# Designing a minibinder for a Laribacter DUF306 protein

How can a pair of helices hold on to a surface made mostly of strands and loops? The site on this DUF306 domain-containing protein from Laribacter mixes greasy side chains with charged ones and exposed backbone. A binder must cover the nonpolar patches without leaving polar groups cut off from water and short of a partner.

Target sequence: MFKLSSLMLAAATSLLVTACATPGGQVASPLPQGKWSGPDGLTLMILDGQLYATTPCVKFGGPVGMQDGRLVTGSLMRTELGCQTHEAAAENALVGFFESSPAILRSGQNAMTLSSGTASMSFTRAPM

Starting binder, 64 residues: DDAEELIRYMMELLAGLYRKWKASGSEADRRRFESNFRNFLAFAKSKGYSESEIYRLFEEFLKQ

In silico complex, binder last:
Amino acid sequence: MFKLSSLMLAAATSLLVTACATPGGQVASPLPQGKWSGPDGLTLMILDGQLYATTPCVKFGGPVGMQDGRLVTGSLMRTELGCQTHEAAAENALVGFFESSPAILRSGQNAMTLSSGTASMSFTRAPM
Amino acid sequence: DDAEELIRYMMELLAGLYRKWKASGSEADRRRFESNFRNFLAFAKSKGYSESEIYRLFEEFLKQ
């Protein structure tokens, strides 16, 4: 038996959230909400501050925001069993790409590119 | 719907962090789980779930 409810009480404190302030006059571009298809079977779902991504062998995700036109995550959670050993470097590079705060470059409502400066991935909006 | 689907996906990821914390006993793993769960709970509440409902669903998920 575990006491998840006590986590709430202890954390209540406020330490804060300081709400991320949108800096006064500058409105950050909105997160690219919805489901997106990327390369090599990568799918991406962004909904209201949460990101979830899958490939055939790994799932990862966590809170996501946007600052200065960049997709900003914390350290992303991922499934305990990932890709096979010979694919582990590619898996780590994929998760690391999202953790690198890539810039969001939109092309209309149904396409975008995420760019880290040394790598980029293009996405198209997935059907429902 | 998409929110319900995402909640299930997030619980899968959170269950992994929870089990890692319980296996390690470390304070760093506890803080990582708690921070991620707090963010998840805020998201789920914004979609109309109550806190108690989310705790119950996650506890049931962990039993699998």

All structures and binding outcomes here are computed, not measured. Each variant is built from, and compared with, the baseline, meaning the best design so far.

Initially, binder helix 1 lies across target M45, Y52 and M77, with binder E5 and E12 forming salt bridges to target K35 and K59. Helix 2 reaches target L47, D48, Q50, P63, L76 and M77.

## Y9V

Q: Is the binder with Y9V predicted to be weaker or stronger?

A: Weaker. In helix 1, both the tyrosine and the smaller valine rest against target Y52. Losing the broad aromatic surface may cost more here than is recovered elsewhere, including a new salt bridge from binder R19 to target E80. The baseline stays.

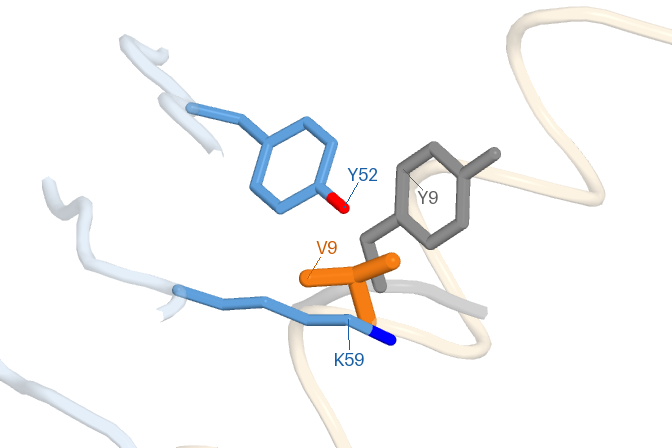
Y9V near target Y52 and K59, with the old side chain gray, the new one orange and target residues blue. Each close-up shows one of several predicted models, with close polar atoms joined by dashes; the text counts only contacts that most of the models share.

## M10S + N36S

Q: Does M10S + N36S raise, lower or preserve predicted binding?

A: It lowers it sharply. Binder M10 in helix 1 lies against target Y52, whereas serine finds no lasting partner. In helix 2, S36 only grazes target M77, which N36 packs against. Binder L6 also leaves target L47 and Y52. Thinner nonpolar coverage is a plausible cause, though neither replacement can be singled out.

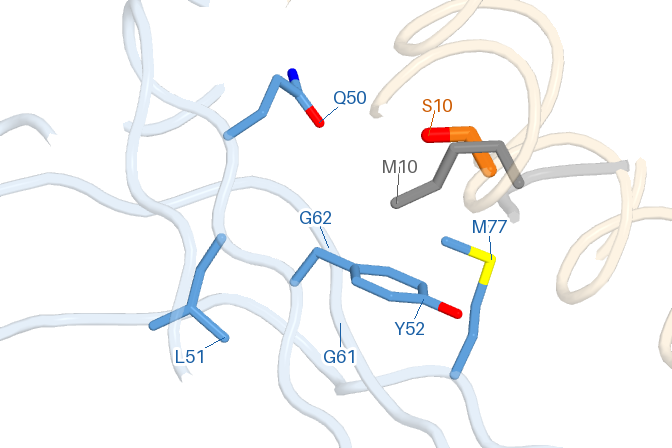
M10S with target Q50, L51, Y52, G61, G62 and M77.

## Y9V + E12D

Q: Would Y9V + E12D hurt the binder's modelled grip?

A: Yes, it is predicted to weaken binding. Binder V9 still meets target Y52, and D12, although shorter than glutamate, keeps the salt bridge from helix 1 to target K59. Since Y9V alone also loses ground on this baseline, the aspartate may not be responsible.

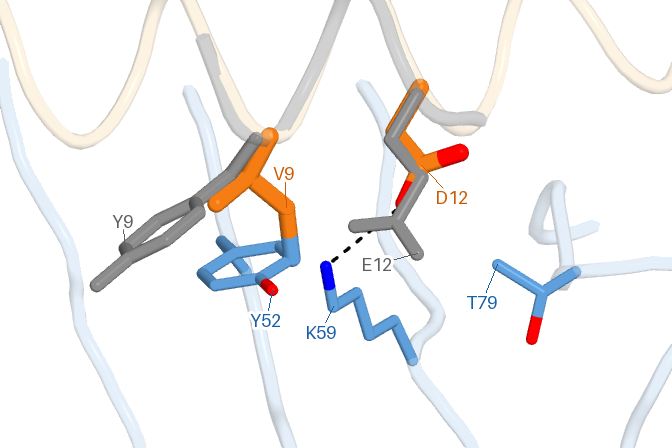
Y9V + E12D beside target Y52, K59 and T79.

## D2Q + Y18M

Q: Is computed binding lower or higher after D2Q + Y18M?

A: Much lower. At the start of helix 1, binder position 2 loses its charge and trades target M45 for M128. Binder Y18 has no consistent target partner, and methionine merely brushes target L4 and L7. Binder L14 also comes away from target M77. These losses may matter, as might a disturbance within the binder from removing the tyrosine.

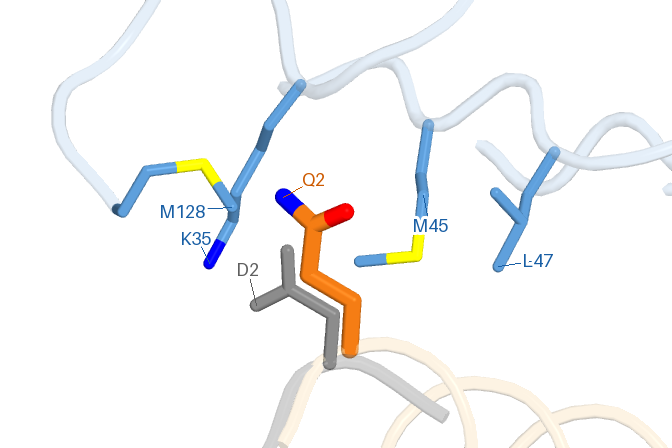
D2Q with target K35, M45, L47 and M128.

## D2Y + F43K

Q: With D2Y + F43K, is the expected binding weaker or stronger?

A: Far weaker. In the baseline, binder D2 touches target M45, and F43 in helix 2 covers target L47 and Q50. The variant cannot be placed reliably on the target, so its contacts offer no explanation. A positive charge beside a leucine could be costly, but the tyrosine could also contribute.

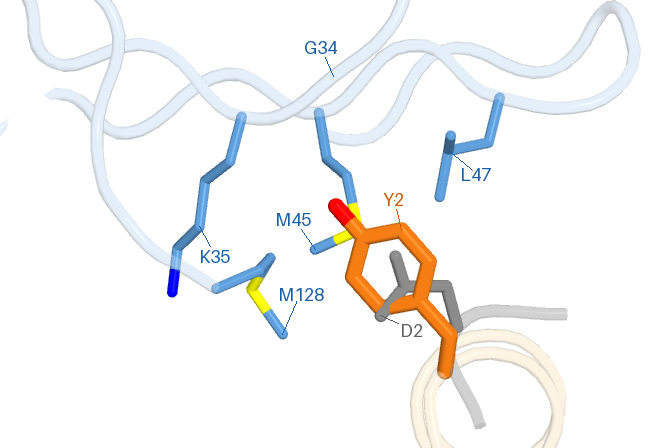
D2Y with target G34, K35, M45, L47 and M128.

## R32F

Q: Does R32F raise, lower or preserve modelled binding?

A: It raises it. Binder R32 in helix 2 hydrogen-bonds to the backbone of target L76. Phenylalanine gives up that bond and settles against target S75 and M77, while binder L6 and N39 gain contact with target Q50. Methionine's sulfur and flexible chain pair well with aromatic rings, which probably helps this single replacement. R32F enters the baseline.

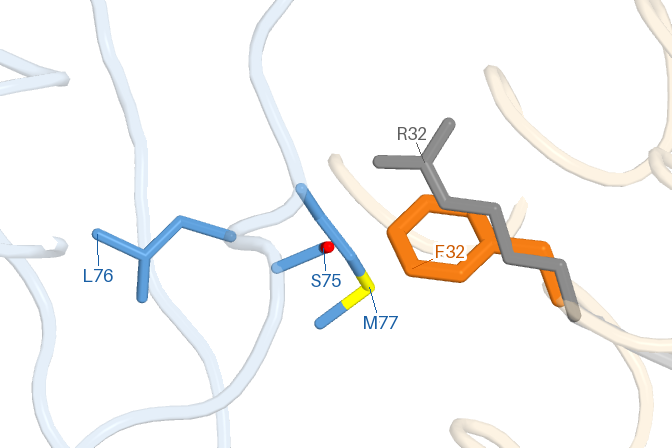
R32F beside target S75, L76 and M77.

## D2L + F40V

Q: Would D2L + F40V hurt the predicted grip on the target?

A: No, it is expected to improve it. In the current baseline, binder D2 touches target M45 and forms a salt bridge with K35. Leucine instead nestles against target K35, L47 and M128, whose hydrocarbon portions plausibly suit it. Binder position 40, in helix 2, has no stable target contact with either side chain. The binder shifts on the target, however, so F40V could act indirectly. Both replacements are carried forward.

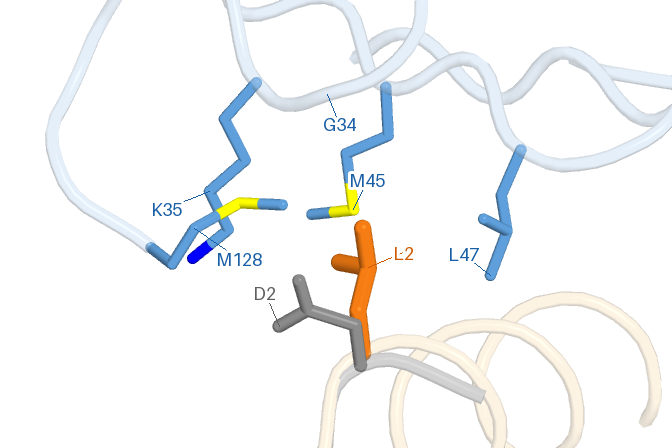
D2L among target G34, K35, M45, L47 and M128.

## A3Q + L14M

Q: After A3Q + L14M, is predicted binding lower or higher?

A: Lower by a wide margin. Binder position 3 only skims target L47, before and after. Farther along helix 1, L14 sits against target M77, but methionine hardly reaches it. Binder L2 also loses target L47. Branched leucine may hold its place better than a flexible chain, though this pair does not isolate that effect.

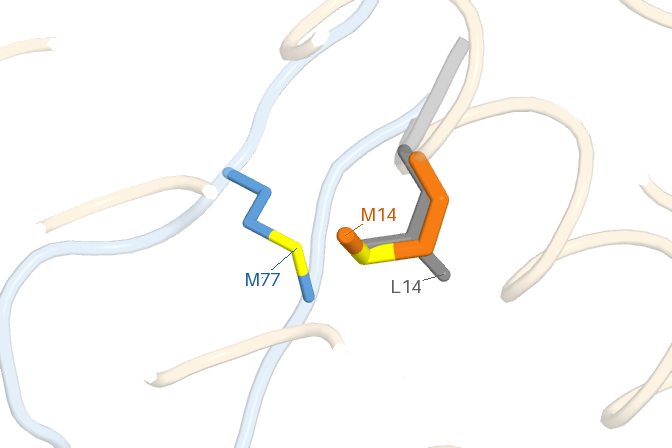
L14M near target M77, with the old binder laid onto the new pose.

## L17F + R19A

Q: Weaker or stronger in the prediction: the binder with L17F + R19A?

A: Weaker. Binder L17 in helix 1 contacts target M77, and the bulkier phenylalanine fails to maintain that contact. Neither R19 nor A19 engages the target consistently. The lost packing is the more visible explanation, suggesting that an aromatic ring does not suit every position around M77.

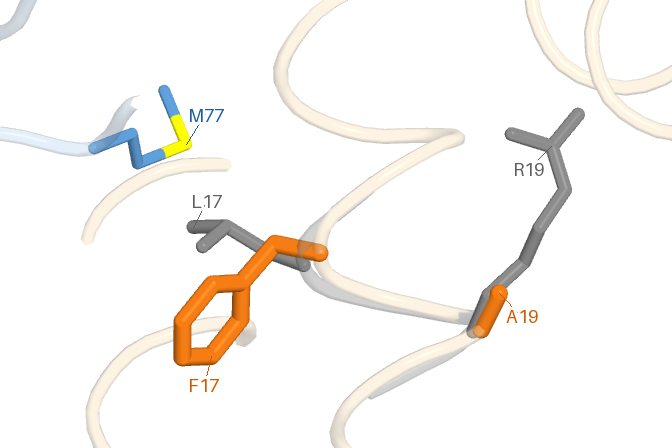
L17F + R19A near target M77, with the old binder laid onto the new pose.

## E12L + F32L

Q: Does E12L + F32L raise, lower or preserve computed binding?

A: It lowers it greatly. Binder L12 still lies along target K59 but cannot form glutamate's salt bridge. Binder L32 loses the hold that phenylalanine has on target S75 and M77. A charge pair and a packing patch disappear together, and either or both could account for the drop.

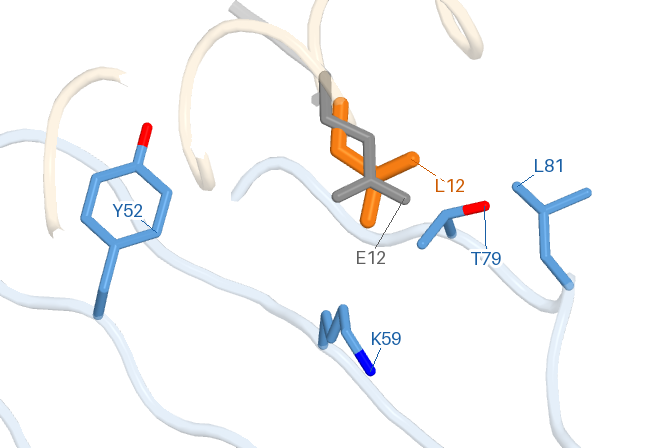
E12L with target Y52, K59, T79 and L81.

## R19Y

Q: Would R19Y hurt the binder's computed grip?

A: No, predicted binding holds about steady. Neither arginine nor tyrosine at this helix 1 position has a persistent target partner, which probably explains the tolerance. The baseline keeps R19.

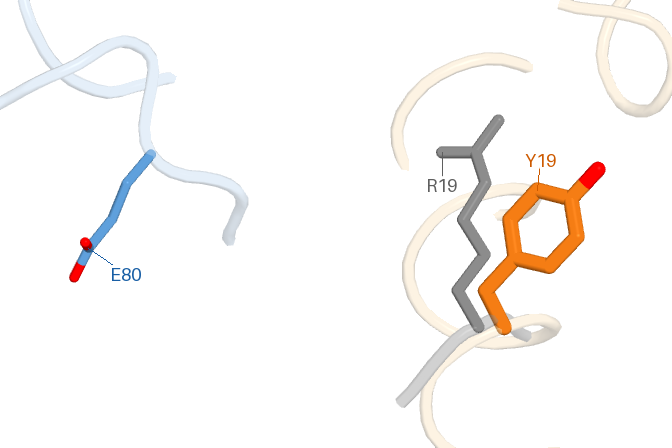
R19Y with target E80.

## L6M + F43N

Q: Is modelled binding lower or higher after L6M + F43N?

A: Neither; it is essentially the same. Binder L6 in helix 1 meets target Q50 and Y52, and methionine extends that reach to M45, L47 and L51. Binder N43 gives up phenylalanine's contact with target L47, keeps Q50 and hydrogen-bonds to the backbone of D48. The replacements may offset each other, or each may be neutral. Neither is kept.

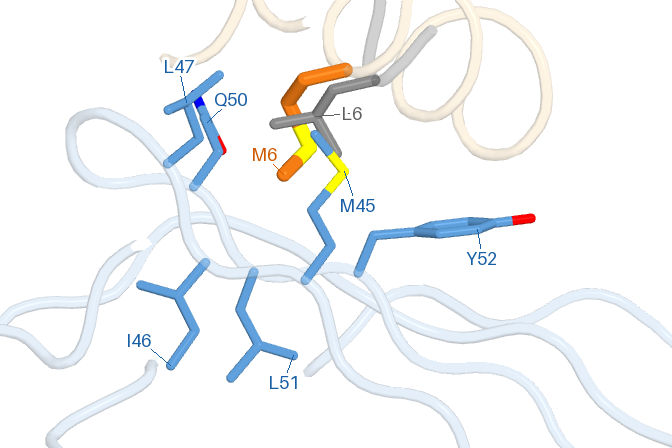
L6M among target M45, I46, L47, Q50, L51 and Y52.

## L2I + F32H

Q: Is the binder with L2I + F32H modelled as weaker or stronger?

A: Weaker. Binder I2 keeps target M128 and gains M45, but loses K35 and L47. Binder H32 hydrogen-bonds to target S75 and the L76 backbone while leaving M77. That resembles the earlier arginine and is consistent with packing being worth more than hydrogen bonding here, although isoleucine's different branching may share the cost.

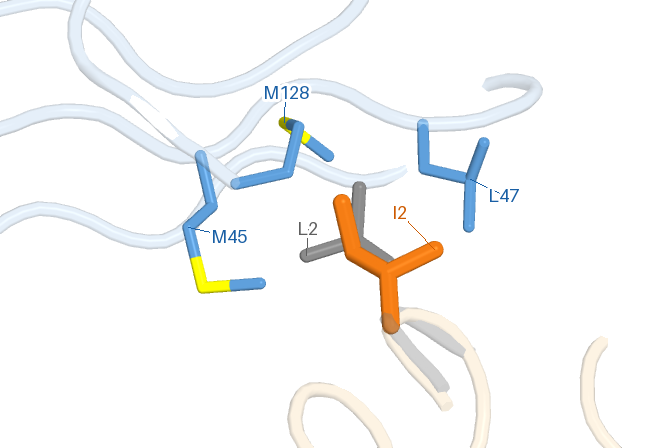
L2I near target M45, L47 and M128, with the old binder laid onto the new pose.

## L6F + N36D

Q: Does L6F + N36D raise, lower or preserve expected binding?

A: It lowers it substantially. Binder F6 keeps target Q50 and Y52 and spreads onto M45, I46, L47 and L51. Binder D36 still touches target M77, but now brings a charge to that nonpolar side chain. The binder moves, and its F32 loses target S75 and M77. Broader contact at one end may come at the expense of the other.

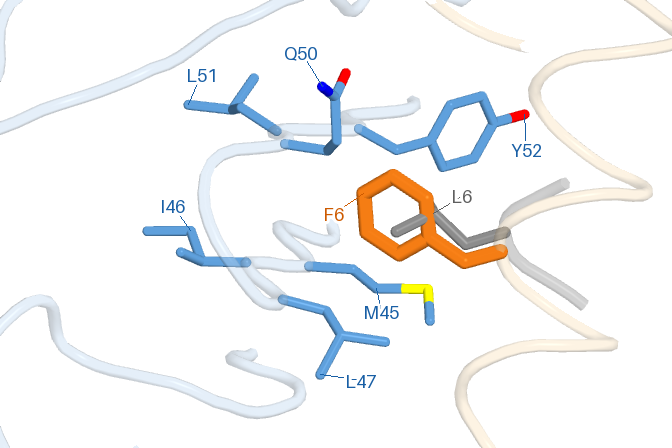
L6F among target M45, I46, L47, Q50, L51 and Y52.

## L13F + F43Y

Q: Would L13F + F43Y hurt the modelled hold on the target?

A: Yes, predicted binding weakens severely. Binder L13, midway along helix 1, fits among target Y52, K59, F60, G61, M77 and R78. Phenylalanine loses K59 through G61 and picks up T79. Binder Y43 leaves target L47 and Q50 to hydrogen-bond with D48. The binder repositions, and its L14 loses target M77. The ring at 13 may be too bulky, though F43Y could also drive the movement.

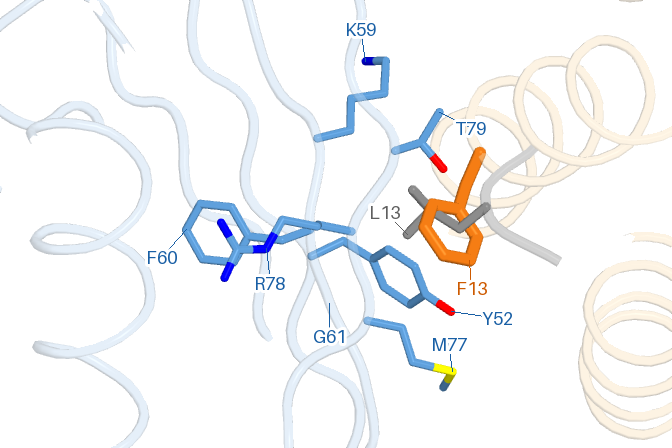
L13F with target Y52, K59, F60, G61, M77, R78 and T79.

## Y9V + M10A

Q: Is predicted binding lower or higher after Y9V + M10A?

A: Higher. Binder V9 retains tyrosine's contacts with target M45 and Y52 and adds T54 and K59. Binder M10 touches target G62 in this baseline, whereas alanine meets Y52. Binder K20 also gains a salt bridge to target E80. Two smaller neighbors may let helix 1 sit closer. Y9V fares worse on the starting design, so its value appears to depend on M10A, the intervening replacements, or both. Both replacements are kept.

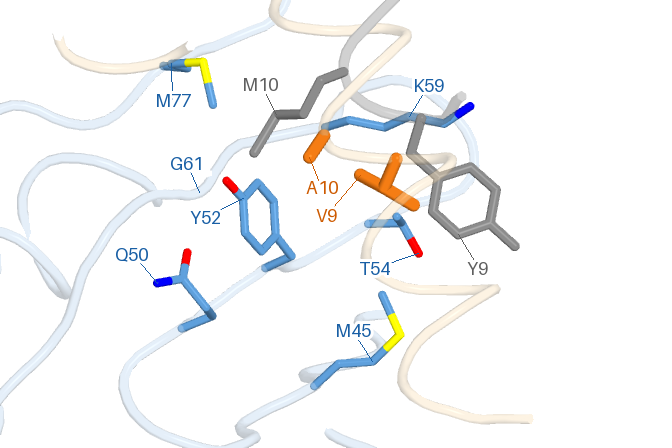
Y9V + M10A with target M45, Q50, Y52, T54, K59, G61 and M77.

## The resulting design

The best design carries D2L + Y9V + M10A + R32F + F40V. Its predicted binding is far better than that of the start, and its interface is modelled with confidence.

Final sequence: DLAEELIRVAMELLAGLYRKWKASGSEADRRFFESNFRNVLAFAKSKGYSESEIYRLFEEFLKQ

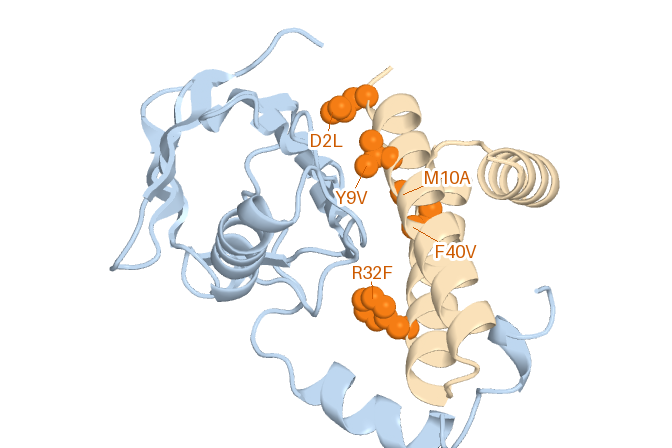
The whole final complex, with the target pale blue, the binder pale orange and side chains that differ from the start as orange spheres.

## What this target wants

The predictions favor nonpolar coverage of two areas. Around target M45, L47 and Y52, they favor binder L2 and L6, with compact V9 and A10 as a pair. Around target M77, they favor leucines at binder 13, 14 and 17, neutral N36, and phenylalanine at 32. R32F is the clearest lesson because its gain appears on its own.

Polar partners border these areas: binder E5, E12, K20 and K47 pair with target K35, K59, E80 and D48, respectively, and binder N39 hydrogen-bonds to target Q50. Binder F43 covers target L47, though asparagine is tolerated there alongside M6. Binder position 19 accepts tyrosine as well as arginine.

The predictions discourage phenylalanine at binder 6, 13 or 17, serines at 10 and 36, aspartate at 36, removing the charge at 12, and Y9V alone on the starting design. Except for the last, these warnings come from paired replacements and remain tentative. Above all, the modelled losses repeatedly coincide with a binder side chain slipping off target M77, even when new contacts form elsewhere.